This nanobody is designed against a thioesterase from Roseibacillus. Structures and binding effects here are all computed, and none is measured.

Target: MAWSYRRQVTFPETDASGRVHFTSVLKWAEEAEHQFLAEKGIAVLTPEGGWPRVGVQCDYRLPFAFGDEFEVELVLAQMGRKSLRWSFRILNVSSDVAAEGEMTTVFVEQGEATEIPQAVRALLDE

Starting nanobody: EVQLVESGGGLVQPGGSLRLSCTTSTSISDFYVLGWYRQAPGKQRELVASIFSLGGTSYADSMKGRFTISRDNARNTVFLEMNNLTTEDTAVYYCNAGRLVRFGSRENYWGQGTQVTVSS

A model of the two together, with the target as the first chain:
């Protein structure tokens, strides 16, 4: 089931065209992922490591402007041995898909990609 | 110590509305995430809604469109507006706050809960 995250576009997320810059949309997908992990009690970053992003794909369809509300629908599409594949959709207030894509993160400990700990897997499956 | 105090629960008829409040003993800007959970008799506690430090929100699917989480930083208060209530919404509602510790780990604080009963 998709996890949903919504807020309003802030002024710094727009560019000279008056529209949201495409990179802000990628940051919204990451922001949603980080809040999902926070809700589950999973640290985004530890002294030993974190979840570097190793791949991103995004198709853009509809624009946003300052003050618009957006909604990120986030799905953990695949839990691999060392990696997570996330699917996301960005919806506008009419529930139209304004952008969609995927992200891949890798669990890193002490500078090396390593297996996702079972305790973390358990939290992700909740 | 951080303390969370819920209020606003009570008895309401189906289709009715309630607003829950949770007041924190420290500044709510200290918390990375604030949320509402509920536990119905015989069921596990479930997340209802969360609000994050950037102002973003998340809702469980069954509450989407009916419930609104918000906060007032000046009053150290988080709210849950509940509309179109049904008997399935009967539960004890708990306030939760997560504080950032070093490197993004989370400390959790819980209130004692407030009862919401939806009955005709």
């Amino acid at each position: 089931m998709a996890w949903s995250y919504r807020r309003q576009v802030t002024f710094p997320e727009t560019d000279a065209s008056g529209r949201v810059h495409f990179t802000s949309v990628l940051k919204w997908a990451e922001e949603a992922e980080h809040q999902f992990l926070a809700e589950k009690g999973i640290a985004v970053l530890t002294p030993e490591g974190g979840w570097p992003r190793v791949g991103v794909q995004c198709d853009y369809r509809l624009p946003f402007a300052f003050g618009d509300e957006f909604e990120v629908e986030l799905v953990l599409a695949q839990m691999g041995r060392k990696s997570l594949r996330w699917s996301f959709r960005i919806l506008n207030v009419s529930s139209d898909v304004a952008a969609e894509g995927e992200m891949t993160t890798v669990f890193v400990e002490q500078g090396e990609a390593t297996e996702i700990p079972q305790a973390v897997r358990a939290l992700l499956d909740e | 110590e951080v303390q969370l105090v819920e209020s606003g629960g009570g008895l309401v008829q189906p289709g009715g509305s309630l607003r829950l409040s949770c007041t924190t003993s420290t500044s709510i800007s200290d918390f990375y995430v604030l949320g509402w959970y509920r536990q119905a008799p015989g069921k596990q506690r479930e997340l209802v809604a969360s609000i994050f430090s950037l102002g973003g929100t998340s809702y469980a699917d069954s509450m989407k469109g009916r419930f609104t989480i918000s906060r007032d930083n000046a009053r150290n208060t988080v709210f849950l507006e509940m509309n179109n209530l049904t008997t399935e919404d009967t539960a004890v509602y708990y306030c939760n706050a997560g504080r950032l510790v070093r490197f993004g780990s989370r400390e959790n604080y819980w209130g004692q809960g407030t009862q919401v009963t939806v009955s005709s």

Residues are numbered sequentially along each chain, not by an antibody scheme. The starting design leans on its CDR2 loop: Phe52 and Leu54 pack against the target, Thr57 and Ser58 hydrogen-bond to an early strand, and Ser50 hydrogen-bonds to the target's Glu39. From the framework, Leu47 also touches Glu39, while Lys64 pairs with the target's Glu71 near the like-charged Arg6. CDR3 adds contacts through Phe103 and Arg106. All mutations below are in the nanobody, each made on the best design so far.

## Arg102→Ser/Phe103→Leu

In CDR3, Arg102 has no steady partner, and Phe103 rests on the target's Thr46 and Pro47. Is Arg102→Ser/Phe103→Leu deleterious to binding?

Prediction: No, it is advantageous, and both mutations carry forward. Ser102 has no steady partner either, and Leu103 only grazes Thr46, so the contacts explain little and neither mutation can take the credit alone.

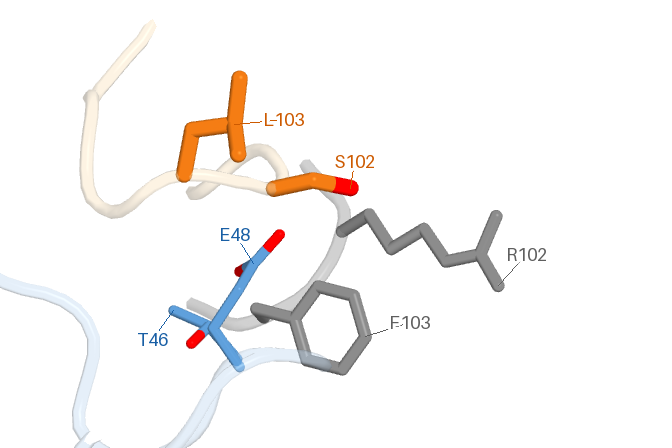
Arg102→Ser/Phe103→Leu near the target's Thr46 and Glu48, with the old binder laid onto the new pose, old side chains gray, new ones orange and target residues blue. Dashes in these pictures mark polar contacts in a single prediction; only those that persist from model to model count as bonds in the text.

## Gly56→Leu

Gly56 in CDR2 brushes the target's Tyr5, Arg6 and Arg7. What happens to binding in the Gly56→Leu variant?

Prediction: It likely drops sharply. No reliable pose emerges, perhaps because there is no room for a side chain beside this strand.

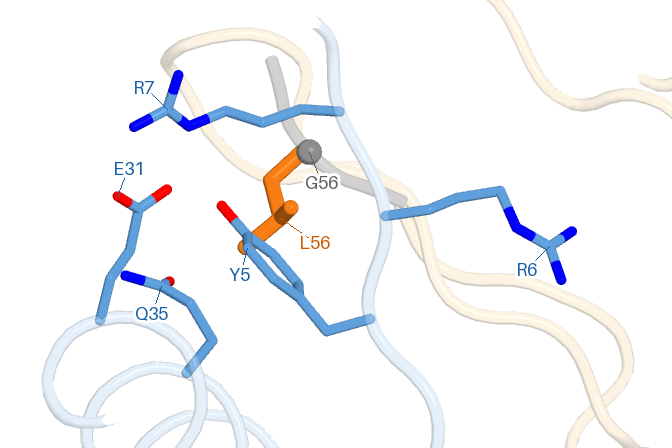
Gly56→Leu laid onto the earlier pose, near the target's Tyr5, Arg6 and Arg7.

## Gly56→Asn

Asparagine offers a polar side chain at the same spot. Does Gly56→Asn disrupt association with the target?

Prediction: Yes, severely, and the pose is again uncertain. Since polar and greasy replacements both fare badly, glycine's small size or backbone freedom probably matters.

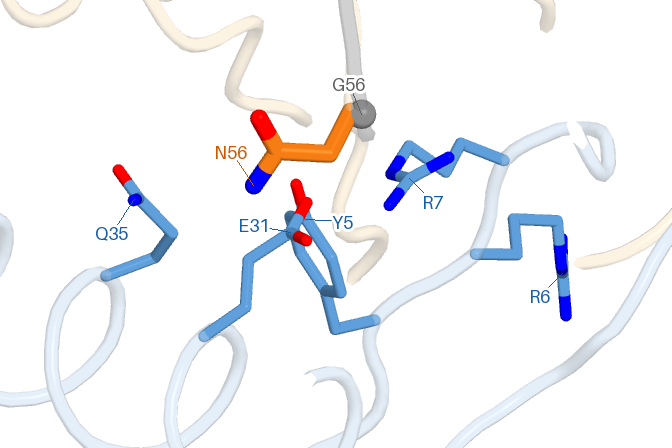
Gly56→Asn laid onto the earlier pose, near the target's Tyr5, Arg6 and Arg7.

## Phe52→Tyr

Phe52 in CDR2 nestles among the target's Trp3, Tyr5, Gln35 and Glu39. Does Phe52→Tyr improve recognition?

Prediction: No, recognition worsens greatly. The nanobody cannot be placed with confidence, which suggests that even one added hydroxyl is hard to accommodate.

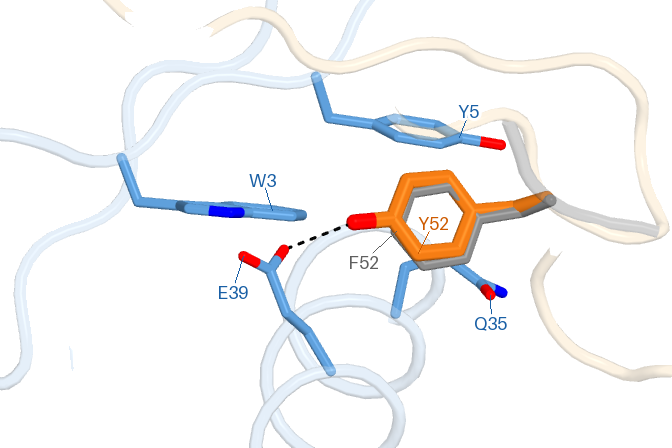
Phe52→Tyr with the target's Trp3, Tyr5, Gln35 and Glu39.

## Leu54→Phe

Leu54, also in CDR2, lies against the target's helical Glu31. Is Leu54→Phe deleterious to binding?

Prediction: Yes, strongly. No dependable pose is found; the rigid ring may fit poorly where leucine's branched chain sits.

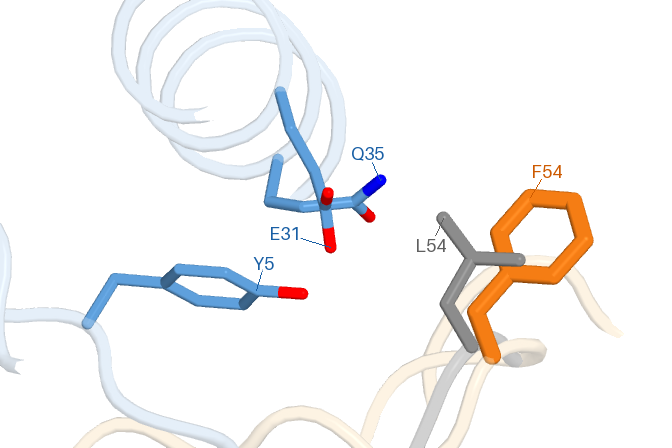
Leu54→Phe with the target's Tyr5, Glu31 and Gln35.

## Phe52→Val

Valine would replace the ring facing the target's Trp3 and Tyr5 with a short hydrophobic branch. What happens to binding in the Phe52→Val variant?

Prediction: It likely falls steeply. The placement is uncertain, and valine is probably too short to span the target's strand and helix.

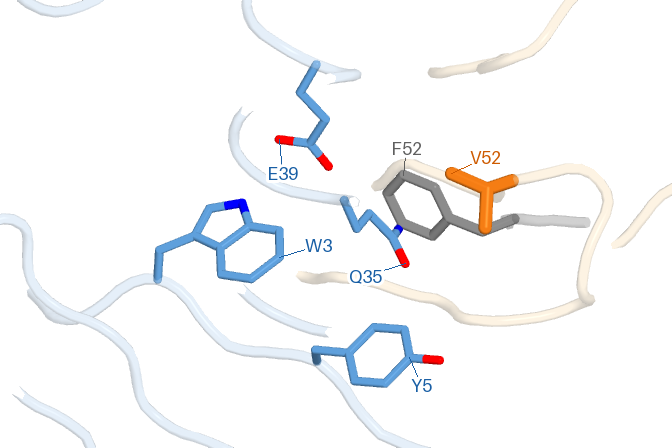
Phe52→Val with the target's Trp3, Tyr5, Gln35 and Glu39.

## Ser50→Lys/Arg106→Lys

Ser50 hydrogen-bonds to the target's Glu39. Arg106, bonded to the target's Ala38 backbone at the start, now bonds to the backbone of Glu39 and rests on Gly41. Does Ser50→Lys/Arg106→Lys disrupt association?

Prediction: Yes, association is disrupted, and no clear pose results. Lysine might crowd position 50 or miss arginine's bonding geometry at 106, but the two effects cannot be separated.

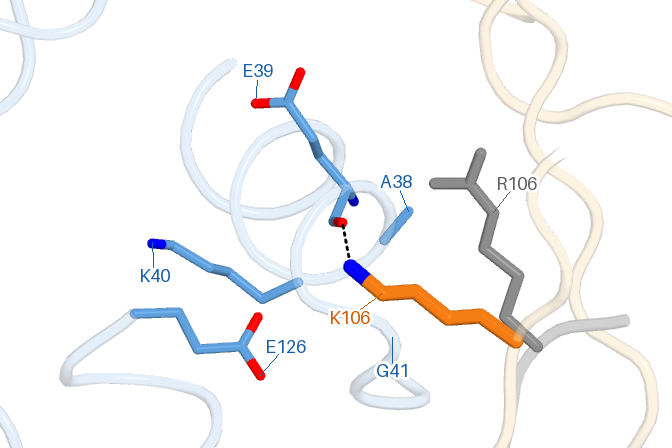
The Arg106→Lys mutation with the target's Ala38, Glu39, Lys40 and Gly41.

## Gly104→Thr

Gly104 in CDR3 skims the target's loop at Gly41, Ile42 and Ala43. Does Gly104→Thr improve recognition?

Prediction: Yes, recognition improves, and the mutation is kept. Thr104 packs against Ala119, Val120 and Leu123 on a target helix. The nanobody's Leu103 gains contact with Val120 and a backbone hydrogen bond to Ala43, while its Leu100 reaches Ile42. Threonine's methyl group probably suits this hydrophobic patch and helps seat the loop.

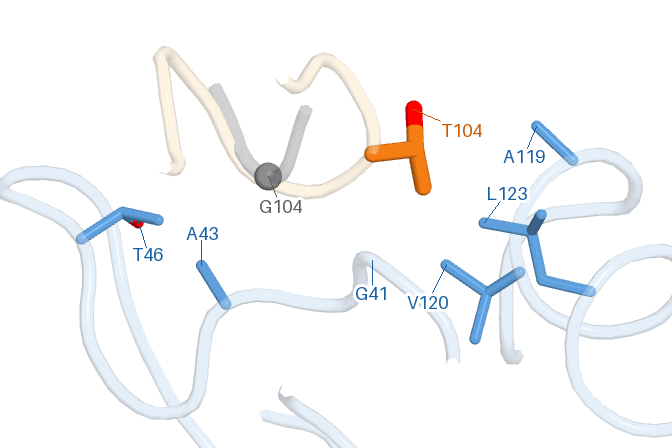
Gly104→Thr with the target's Ala43, Ala119, Val120 and Leu123.

## Ser58→Asn/Ser102→Asn

Ser58 packs against the target's Trp3 and hydrogen-bonds to both it and the Ser4 backbone. Ser102 lightly touches the target's Ala43 and Thr46. Is Ser58→Asn/Ser102→Asn deleterious to binding?

Prediction: Yes, it is deleterious. Asn58 touches Trp3 and Ser4 and keeps the Ser4 bond, but loses the bond to Trp3; Asn102 just brushes Ala43. The nanobody's Leu47 and Leu100 also slip off Glu39 and Ile42. The missing hydrogen bond is a plausible cause, though either mutation could contribute.

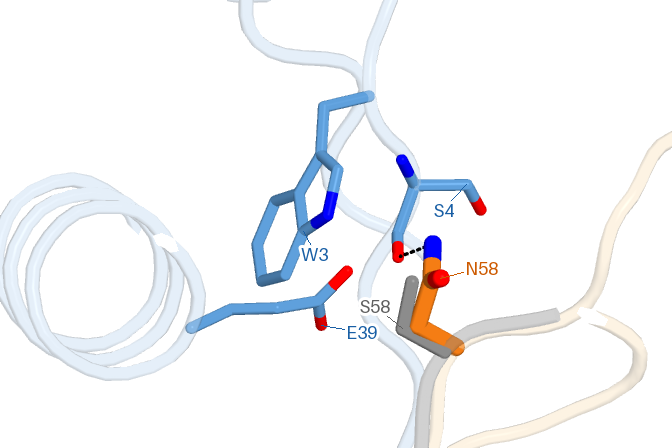
The Ser58→Asn mutation with the target's Trp3, Ser4 and Glu39.

## Tyr32→Ala

Tyr32 in CDR1 lies on the target's Ala38 and hydrogen-bonds to its backbone. What happens to binding in the Tyr32→Ala variant?

Prediction: It likely rises substantially, making this the best design so far. Ala32 only grazes Gln35, and the nanobody's Leu100 trades its contact with Ile42 for one with Ala38. Removing the ring may let CDR3 settle against the helix, a fit apparently worth more than the lost hydrogen bond.

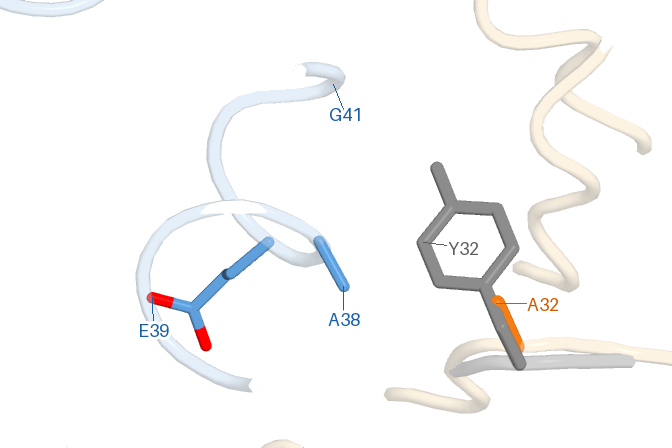
Tyr32→Ala with the target's Ala38, Glu39 and Gly41.

## Leu100→Val

Leu100 in CDR3 now covers the target's Ala38, Gly41 and Ala43. Does Leu100→Val disrupt association?

Prediction: Yes, badly. Val100 touches Ile42 and Ala43, and the loop shifts. Leu103 gives up Val120 and its Ala43 bond for the target's Glu48 and Gly49, while Thr104 swaps Ala119 for Pro117. Leucine's extra reach seems to hold CDR3 in position.

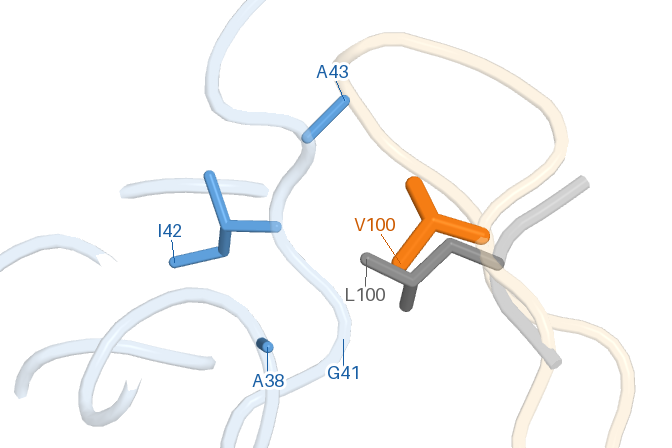
Leu100→Val with the target's Ala38, Gly41, Ile42 and Ala43.

## Arg106→Met

Arg106 still bonds to the target's Glu39 backbone and leans on Gly41. Does Arg106→Met improve recognition?

Prediction: No, recognition is much worse. Met106 keeps the Gly41 contact, but its side chain cannot donate a hydrogen bond. Arginine's polar tip thus appears to matter beyond simple packing.

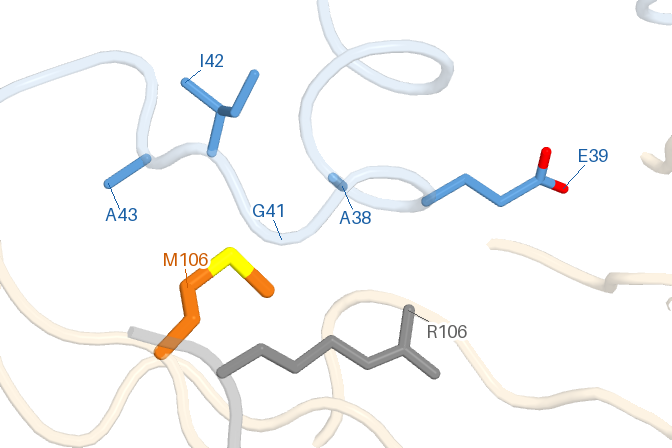
Arg106→Met with the target's Ala38, Glu39 and Gly41.

## Leu54→Lys

Lysine would put a positive charge where Leu54 meets the target's Glu31. Is Leu54→Lys deleterious to binding?

Prediction: Yes, markedly. Lys54 packs against Glu31 and forms a salt bridge, but the nanobody's Leu47 and Ser50 lose their hold on Glu39, and Ser58 loses its bond to Trp3. The charge pair may pull CDR2 out of place, costing more than it earns.

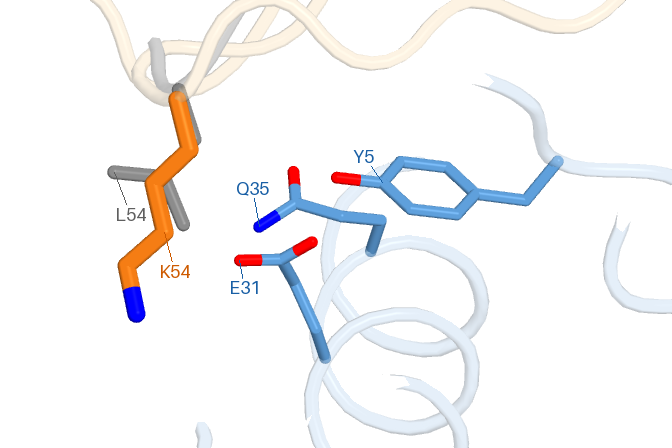
Leu54→Lys with the target's Tyr5, Glu31 and Gln35.

## Phe52→His

Histidine offers a smaller, polar ring where Phe52 joins the target's Trp3, Tyr5, Gln35 and Glu39. What happens to binding in the Phe52→His variant?

Prediction: It likely goes far down. His52 retains only Gln35, and a new contact between the nanobody's Val33 and the target's Ala38 does not compensate. The site seems to need a full nonpolar ring.

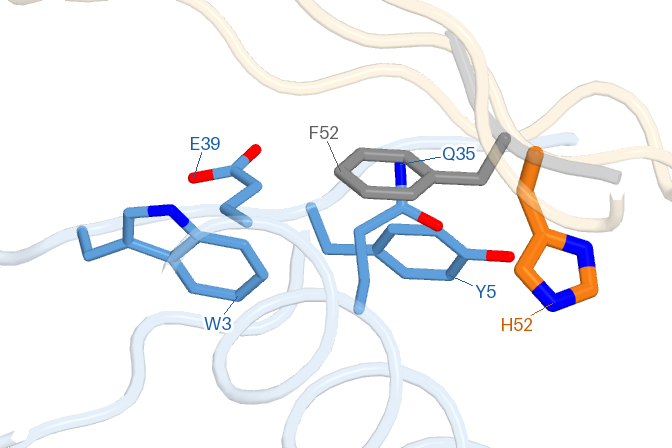
Phe52→His with the target's Trp3, Tyr5, Gln35 and Glu39.

## Phe52→Leu

Leucine keeps the same position hydrophobic, with more reach than valine. Does Phe52→Leu disrupt association?

Prediction: Yes, heavily, leaving no trustworthy pose. Alongside the tyrosine, valine and histidine variants, this suggests the site selects for phenylalanine's shape as well as its hydrophobicity.

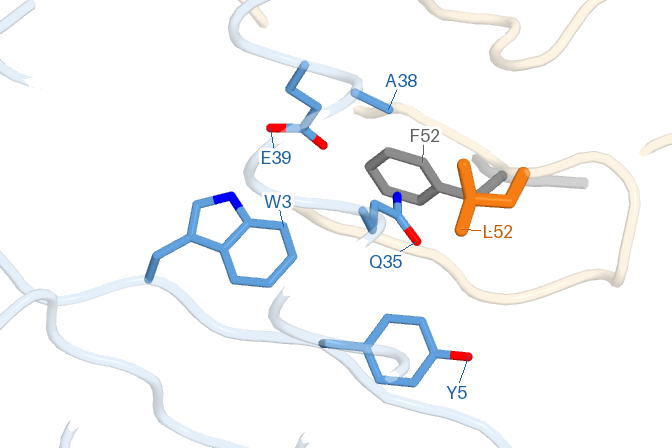
Phe52→Leu with the target's Trp3, Tyr5, Gln35 and Glu39.

## Leu103→Pro

Leu103 packs against the target's Phe107 and Val120 and shares a backbone hydrogen bond with Ala43. Does Leu103→Pro improve recognition?

Prediction: No, recognition suffers greatly. Pro103 keeps the Ala43 bond but touches Thr46 in place of the two hydrophobic residues. The nanobody's Ser105 gains a backbone bond to Gly41, while Leu100 loses Ala43. Proline is probably too compact and rigid to maintain the packing.

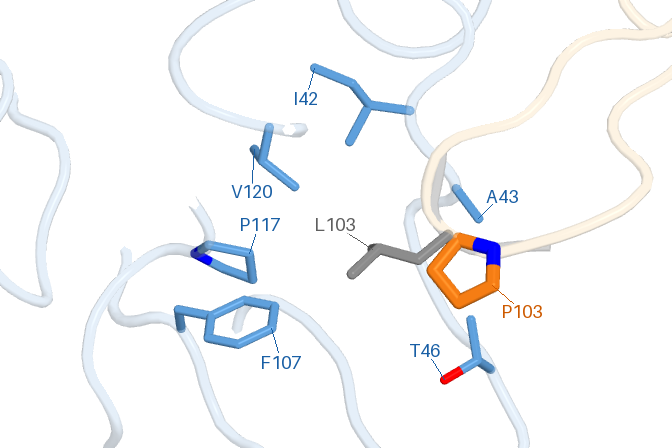
Leu103→Pro with the target's Ala43, Thr46, Phe107 and Val120.

## Thr57→Ser

Thr57 in CDR2 forms a backbone-to-backbone hydrogen bond with the target's Arg6. Is Thr57→Ser deleterious to binding?

Prediction: No, it is roughly neutral, and Thr57 stays. Ser57 makes the same bond, so threonine's methyl group probably adds little.

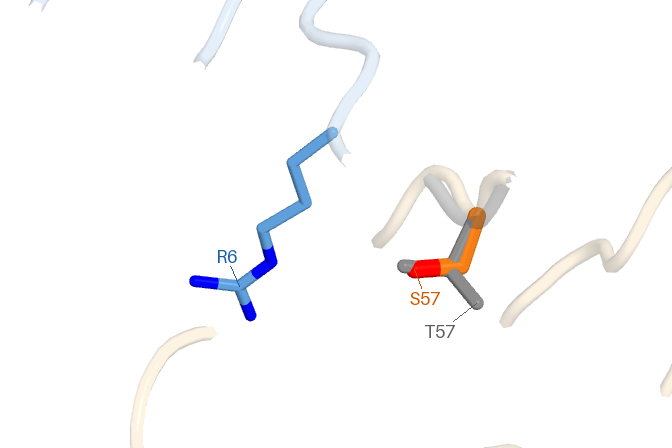
Thr57→Ser with the target's Arg6.

## What this target wants

The best design carries Tyr32→Ala/Arg102→Ser/Phe103→Leu/Gly104→Thr. It is predicted to bind far better than the starting nanobody, with a confidently modelled interface.

Final nanobody: EVQLVESGGGLVQPGGSLRLSCTTSTSISDFAVLGWYRQAPGKQRELVASIFSLGGTSYADSMKGRFTISRDNARNTVFLEMNNLTTEDTAVYYCNAGRLVSLTSRENYWGQGTQVTVSS

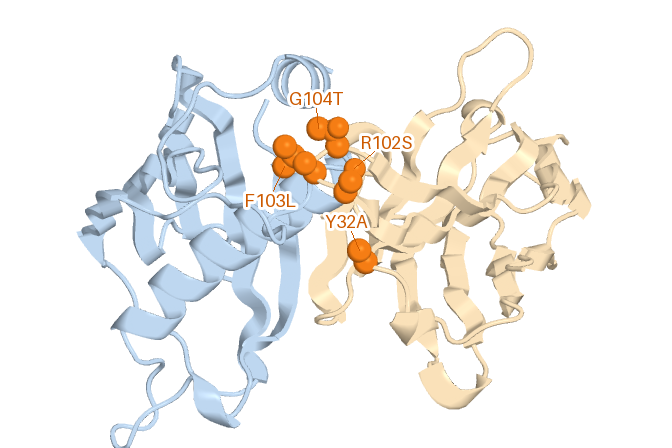
The final complex, with the target pale blue, the nanobody pale orange and side chains that differ from the start as orange spheres.

In CDR2, the predictions favor Phe52 among the target's Trp3, Tyr5, Gln35 and Glu39, Leu54 against Glu31, and glycine at 56. Small hydroxyl side chains appear to suit 50 and 58, bonding to the target's Glu39 and Trp3, though neither was changed alone. Position 57 works through its backbone and accepts threonine or serine.

In CDR3, they favor nonpolar packing backed by hydrogen bonds to the target's backbone: Leu100 over Ala38, Gly41 and Ala43; Leu103 against Phe107 and Val120; Thr104 on the helix bearing Ala119, Val120 and Leu123; and Arg106 bonded to Glu39. A small residue at CDR1 position 32 seems to make room for this arrangement.

The predictions argue against side chains at 56, substitutes for Phe52, a ring or positive charge at 54, a shorter branch at 100, proline at 103 and a nonpolar replacement at 106. Here, a new salt bridge or hydrogen bond is not expected to pay off if it unseats the surrounding contacts.